A phenylalanine on a loop beside several strands marks this site on the target, a TfoX N-terminal domain-containing protein from unclassified Candidatus Omnitrophota. The binder is a 124-residue nanobody, numbered sequentially along its chain. All structures and outcomes here are predictions from modeled interfaces, not measurements.

Target sequence (possibly one domain of the protein): MDKTGFLEYVLSDAMHGINGVTARAMFGAYGLYKDGLVFGIVDDEQLYLKVGSTNISQYRSRQSHPLTYEGKNKKEIALPYWEVPIDVLEDRELLAEWIEKAVQISRNPKKAKK

Starting nanobody: QVQLVESGGGLVQAGGSLTLSCVASGRTDSINIMGWFRQAPGKEREFVAAINLEYDIPNYADSVKGRFTISRDDAKNTVYLQMNSLKPEETAVYYCAASRLELWSSSPSDYNYWGQGTQVTVSS

Backbone model:
């Protein structure tokens, strides 16, 4: 399945009952937004959702991994977006719950670190 | 509320190098992306490079990948564009731009703040 075919599966099938989801192309990947809030990334035929302190344990318990990109000096940089396991991706109600947690992280961002 | 000031433009021969700088000032804590666009006469503004300030991950247009490098000075709210092996068709006004978006974008409409531009001219 190519990148656009997987994105269509995610939006039309996996997220079927979820309103207000849009995708924005981002250098060979897609940012996923619900009601204007970023909550996920589709990259290389995988779905990643935004992770913070309130939901990271459910990803770790399933041996999930963060999305990484190459940064300066060929160093891998981990983003706070973790791979959705296949059992979750294929369970529309469970996926919707995980997405709502991801959206809440964007709705209530932490105070500036600096 | 954010001001962007470019510098470093000028005249250079084809194959030469030039470094552009952009200093951000004002309410810069809301900026997540800084980058560069360029506009040649009669053409639309096109994406050149951007860096995500939270993750320190750069992105480049295909036409400049391998020749241009975007970098930043964390202490000074400054980004740089090192341009090597310049071609005459890269003659343009280069604009610094900044965005509040969390993730990268190559679209000018996703950038909230713009500098006034600096001219780069590459002679053959």
């Amino acid at each position: 399945m190519d990148k656009t075919g997987f994105l269509e599966y995610v939006l039309s099938d996996a997220m079927h009952g979820i309103n207000g989801v849009t995708a924005r192309a981002m250098f060979g990947a897609y940012g996923l937004y619900k009601d204007g809030l970023v909550f996920g990334i589709v990259d290389d035929e995988q779905l990643y959702l935004k992770v913070g302190s309130t939901n990271i344990s459910q990803y770790r318990s399933r041996q999930s991994h963060p999305l990484t990109y190459e940064g300066k000096n060929k160093k891998e940089i981990a983003l706070p977006y973790w791979e959705v396991p296949i059992d979750v991706l294929e369970d529309r109600e469970l996926l919707a719950e995980w997405i709502e947690k991801a959206v809440q992280i964007s709705r209530n961002p932490k105070k500036a670190k600096k | 509320q954010v001001q962007l000031v470019e510098s470093g433009g000028g005249l250079v021969q084809a194959g030469g190098s030039l470094t552009l700088s952009c200093v951000a000032s004002g309410r810069t804590d809301s900026i997540n992306i800084m980058g560069w666009f360029r506009q040649a006469p009669g053409k639309e503004r096109e994406f050149v490079a951007a860096i995500n300030l939270e993750y320190d991950i750069p992105n480049y247009a295909d036409s400049v990948k391998g020749r241009f490098t975007i970098s930043r000075d964390d202490a000074k709210n400054t980004v740089y564009l090192q341009m090597n092996s310049l071609k005459p068709e890269e003659t343009a006004v280069y604009y610094c731009a900044a965005s509040r978006l969390e993730l990268w974008s190559s679209s000018p409409s996703d950038y909230n703040y713009w500098g006034q531009g600096t001219q780069v001219t590459v002679s053959s």

That phenylalanine is target F27, initially surrounded by nanobody F47, N59, W104 and S106. From CDR3, L103 rests against target M26, V38 and I41, while E102 and D110 form salt bridges with target K50 and R24. CDR2 reaches target Y69, I77, L79, P80 and K113. Edits are always to the nanobody, and each mutant is built from and compared with the running best, at first the starting design.

With Y55I in CDR2 and E102S in CDR3, predicted affinity falls sharply. Y55 lay against target L79 and P80, while E102 touched V38, paired with K50 and hydrogen-bonded to Y81. The edits remove a ring and a charge together, and the mutant cannot be placed reliably, so its new contacts are unknown.

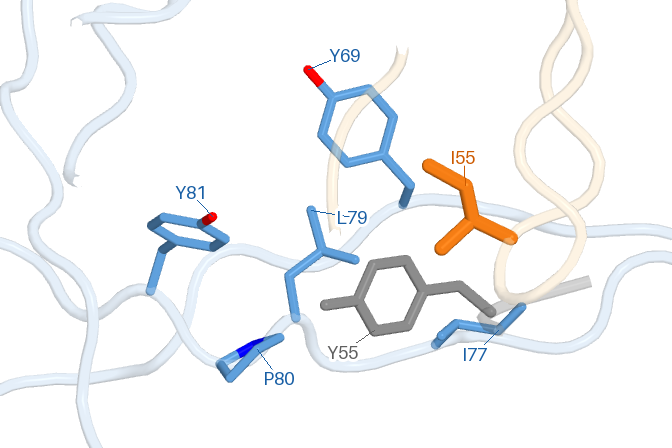
Y55I near target L79 and P80, with the old side chain gray, the new one orange and target residues blue. Throughout, dashed lines are the polar contacts of just the one model drawn; some don't hold up in repeat predictions, and the text doesn't count them.

Y55R with the CDR3 edit S106N gives a poorer predicted binder. Arginine brings charge to the nonpolar target pair L79 and P80, and asparagine adds polar bulk beside F27. Either could be unwelcome, but the binding geometry is uncertain.

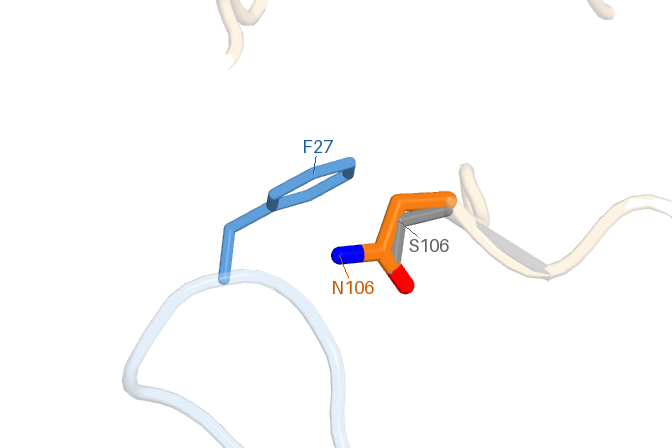
S106N beside target F27, with the mutant laid onto the earlier design's pose.

Y55F and, in CDR3, L101E leave predicted affinity about level. F55 keeps target L79 and P80 and adds I77, suggesting the tyrosine hydroxyl is dispensable. E101 forms a salt bridge with target R24, which leucine only grazed, yet brings no net gain. The starting design remains the running best.

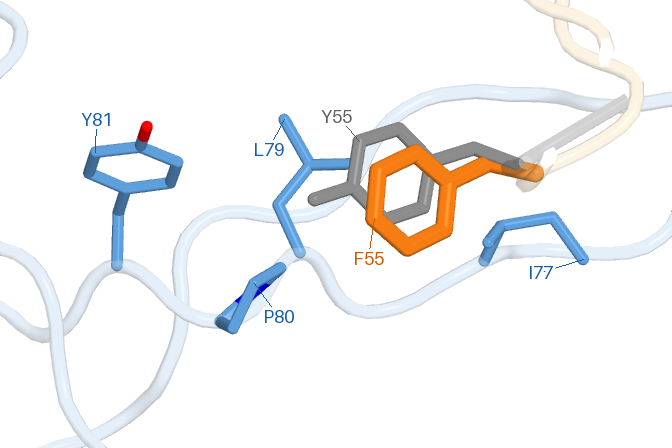
Y55F among target I77, L79, P80 and Y81.

Predicted affinity drops steeply for the CDR3 mutant L101I, E102T, D110Y. It gives up the acids that paired with target K50 and R24 and puts a branched side chain at 101. Without a trustworthy model of the complex, the loss cannot be assigned to one edit.

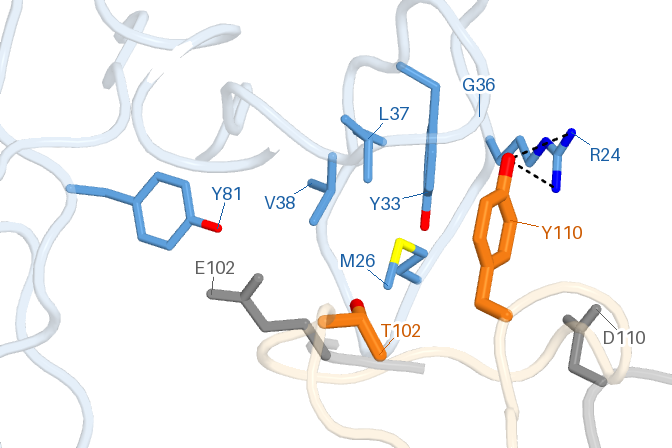
E102T and D110Y with target residues including R24, V38 and Y81.

D56G in CDR2 plus W104F in CDR3 makes a poorer predicted binder. D56 brushed target G71 and K72, and W104 lay against F27 and Y69. Glycine may loosen the loop and the smaller ring may cover less surface, though no dependable pose shows either.

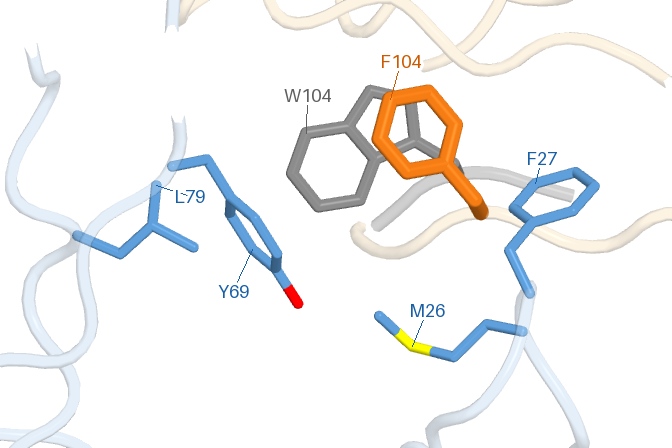
W104F near target M26, F27, Y69 and L79.

When L103D accompanies W104F, predicted affinity falls a long way. The placement is unresolved, but aspartate would put a charge where leucine met target M26, V38 and I41. Burying a carboxylate among such side chains is usually costly, and the smaller ring at 104 may add to the loss.

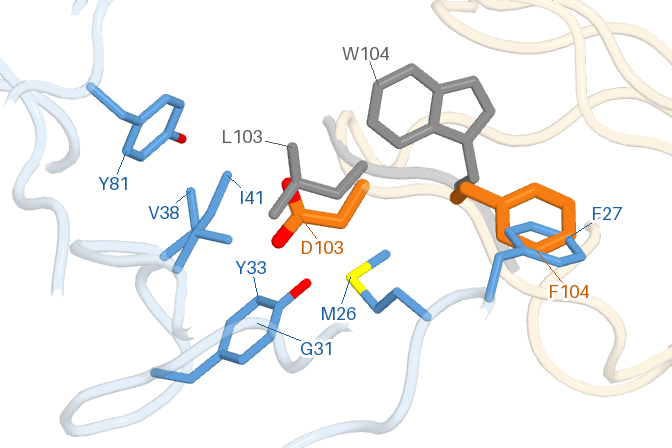
L103D and W104F laid onto the earlier design's pose, near target M26, F27, V38 and I41.

L103E with S106Q is a much poorer predicted binder. Again an acid replaces the leucine on the target's hydrophobic patch, while glutamine lengthens the side chain beside F27. The pose is doubtful, but the result fits a need for nonpolar character at 103.

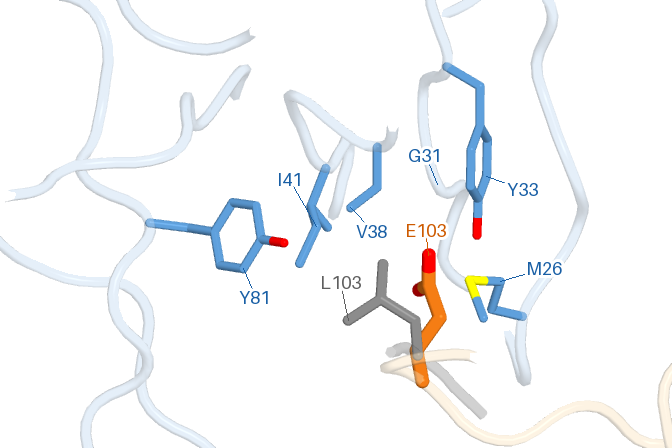
L103E laid onto the earlier design's pose, facing target M26, V38 and I41.

For E102N, S106F and D110T, predicted affinity falls heavily. The charges that met target K50 and R24 are gone, and a large ring replaces the serine next to F27. No reliable structure emerges to separate these effects.

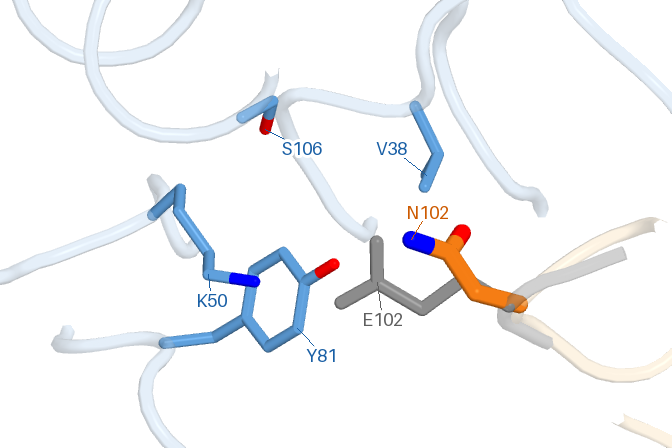
E102N near target V38, K50 and Y81.

I57F in CDR2, together with L101R and E102D, yields a far poorer predicted binder, with an unsettled pose. Phenylalanine may crowd target Y69 and I77, which isoleucine touched. Arginine could repel target R24, and the shorter acid may not reach K50.

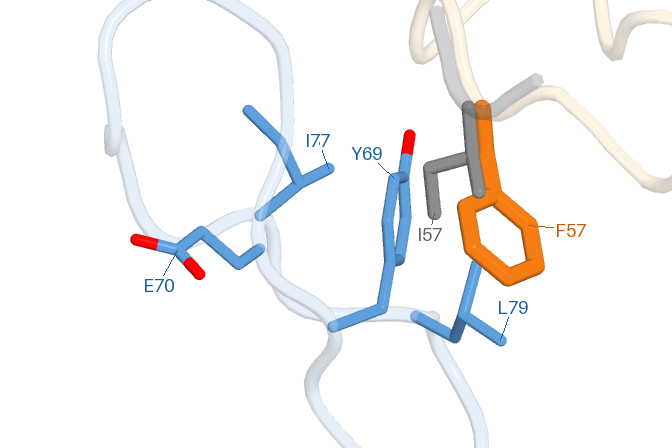
I57F near target Y69, E70, I77 and L79.

Predicted affinity falls with I57L and L103I. Both edits keep size and hydrophobicity and only move a branch. Shape may therefore matter against target Y69 and I77, or against M26, V38 and I41, though the model is too uncertain to say where.

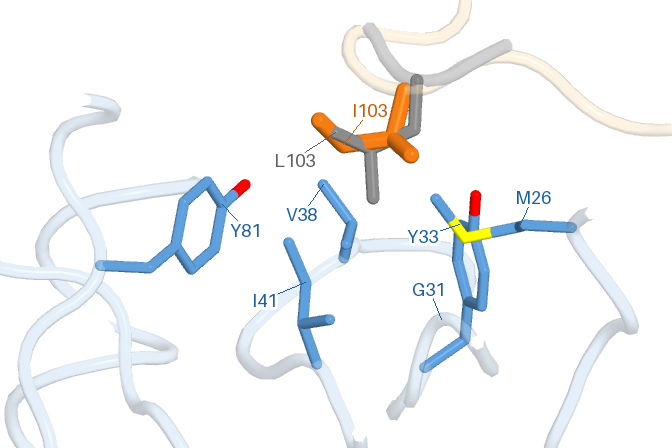
L103I near target M26, V38 and I41.

Combining Y55F, L101E and the CDR2 edit N59R makes predicted affinity rise sharply. F55 stays on target L79 and P80, and E101 pairs with R24. Those two edits were neutral by themselves, so the gain points to N59R, at least in their company. Like asparagine, arginine contacts target F27, but its long, positively charged side chain may engage the ring better through a cation–π interaction. This mutant becomes the running best.

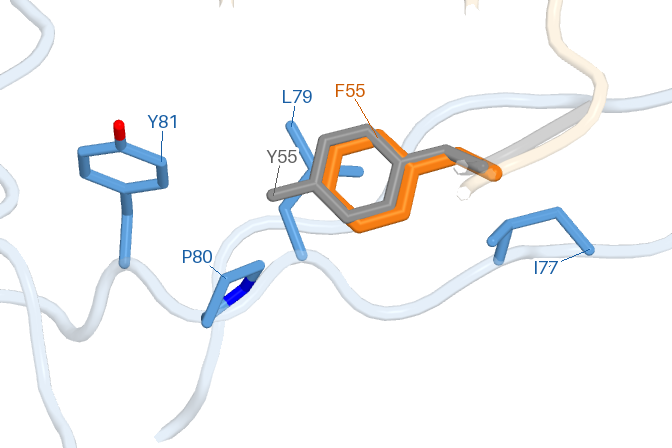
Y55F beside target I77, L79, P80 and Y81.

D56L, R59L and D110E together produce a much poorer predicted binder. In the running best, D56 forms a salt bridge with target K72, which leucine cannot make. The mutant also loses the cation beside F27 and lengthens the acid facing R24. Its own contacts cannot be read with confidence.

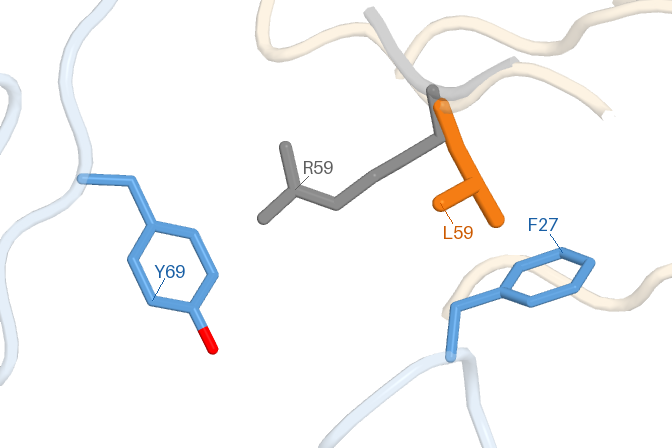
R59L near target F27 and Y69.

With F55Y, E101L and W104F, predicted affinity falls. Y55 keeps target L79 and P80, L101 trades the R24 salt bridge for simple contact, and nanobody P58 newly meets G71. F104 retains F27 but loses the tryptophan's reach to M26 and Y69. Since the other two edits undo a pair that was neutral earlier, W104F is the likeliest cause.

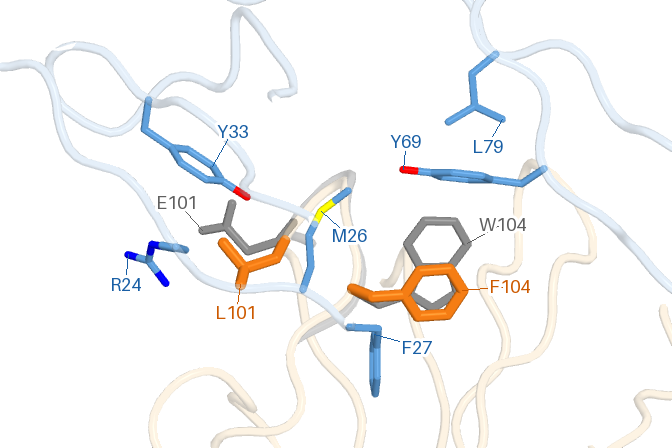
W104F and E101L with target R24, M26, F27 and Y69.

E54D in CDR2 with D110L gives a better predicted binder. E54 had no persistent partner in the running best, whereas D54 forms a salt bridge with target K110. Nanobody L110 lies against target R24 in place of the former ion pair, perhaps affordable because E101 already supplies an acid there. Either edit could be responsible, and both enter the running best.

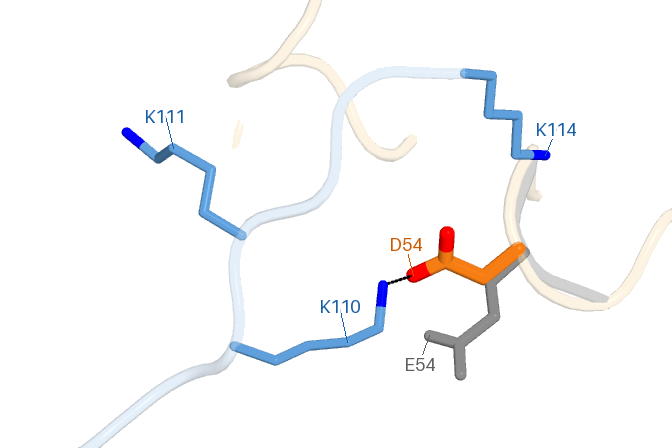
E54D near target K110, K111 and K114.

Predicted affinity falls steeply with the CDR1 edit D29Q plus D54Y and R59V. Q29 skims target K114 where aspartate skimmed K111 and K113, and Y54 loses the K110 salt bridge. V59 still touches F27, but without length or charge. Elsewhere, E102 gains a hydrogen bond to target Y81 as L103 loses contact with it. The loss of the arginine, or of acids near the target's lysine-rich tail, could explain the drop.

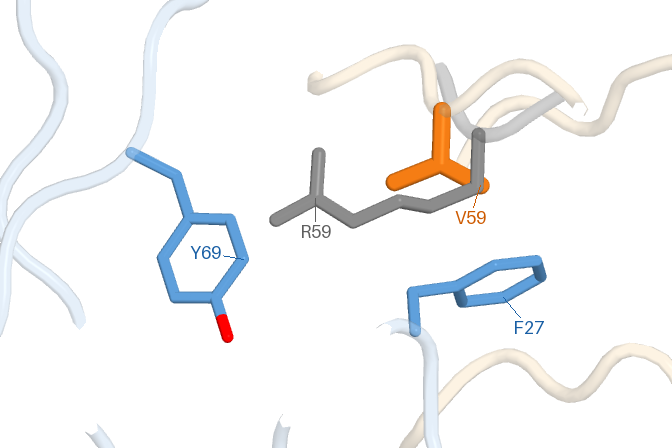
R59V beside target F27 and Y69.

E102P with L110Y is about as good a predicted binder as the running best. Proline keeps target V38 but gives up the K50 salt bridge, tyrosine takes over the contact with R24, and L103 slips off Y81. The K50 pairing is evidently not essential here, so its loss alone may not explain the earlier drops involving 102. Neither edit is kept.

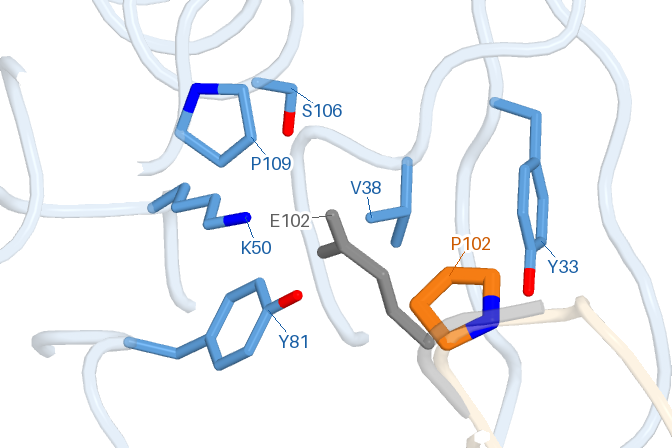
E102P near target V38, K50 and Y81.

Predicted affinity rises with I33L in CDR1 and S105T in CDR3. Position 33 has no stable target contact before or after, and T105 only grazes target F27, as serine did. The contacts do not explain the gain. Both edits join the running best.

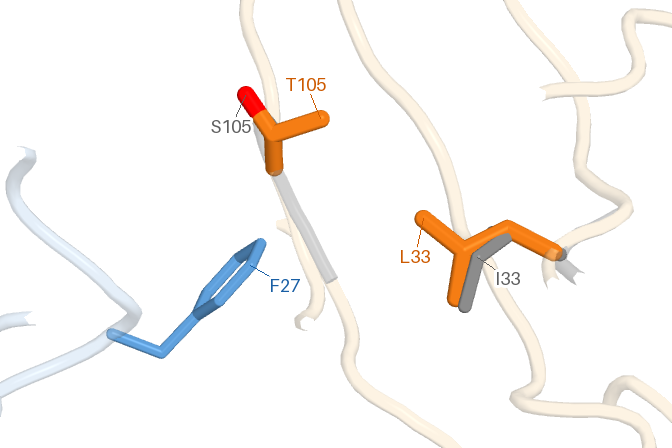
S105T and I33L, shown with target F27.

R59K with S106M leaves predicted affinity essentially unchanged. K59 keeps target F27 and adds Y69, while M106 stays against F27. Nanobody I57 and P58 also pick up target Y69 and G71. The extra contacts bring no net benefit, but the result fits the idea that a long cation suits position 59. The running best stands.

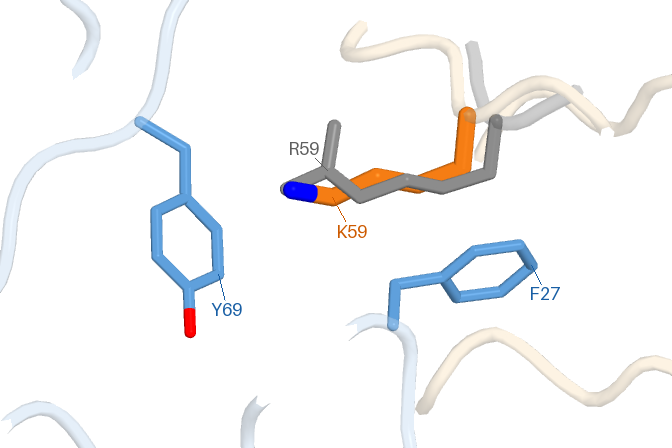
R59K beside target F27 and Y69.

The best design overall carries I33L, E54D, Y55F, N59R, L101E, S105T and D110L. It is a far better predicted binder than the start, with a confidently modeled interface.

Final nanobody: QVQLVESGGGLVQAGGSLTLSCVASGRTDSINLMGWFRQAPGKEREFVAAINLDFDIPRYADSVKGRFTISRDDAKNTVYLQMNSLKPEETAVYYCAASREELWTSSPSLYNYWGQGTQVTVSS

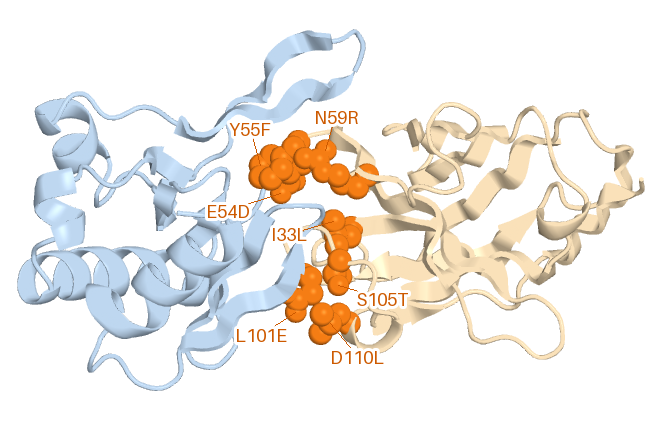
The whole final complex, target pale blue and nanobody pale orange, with side chains that differ from the start as orange spheres.

The predictions favor surrounding target F27 with nanobody F47, a long cation at 59, tryptophan at 104 and serine or methionine at 106. Arginine at 59 has the clearest support, and W104 also reaches target M26, Y69 and L79. They favor leucine at 103 against target M26, V38, I41 and Y81, an aromatic ring at 55 against L79 and P80, and isoleucine at 57 against I77.

Around this core, the favored design places acids at 56, 101 and 102 opposite target K72, R24 and K50, although proline can serve at 102. With E101 present, leucine or tyrosine suits 110 beside R24. D54, L33 and T105 come from improved mutants, but none is tested alone, and the D54 salt bridge is not among the final model's contacts. The changes to avoid, each judged alongside other edits, are acids at 103, a smaller ring at 104, loss of the ring at 55, aliphatic residues at 59 and reshaping of the side chains at 57 and 103.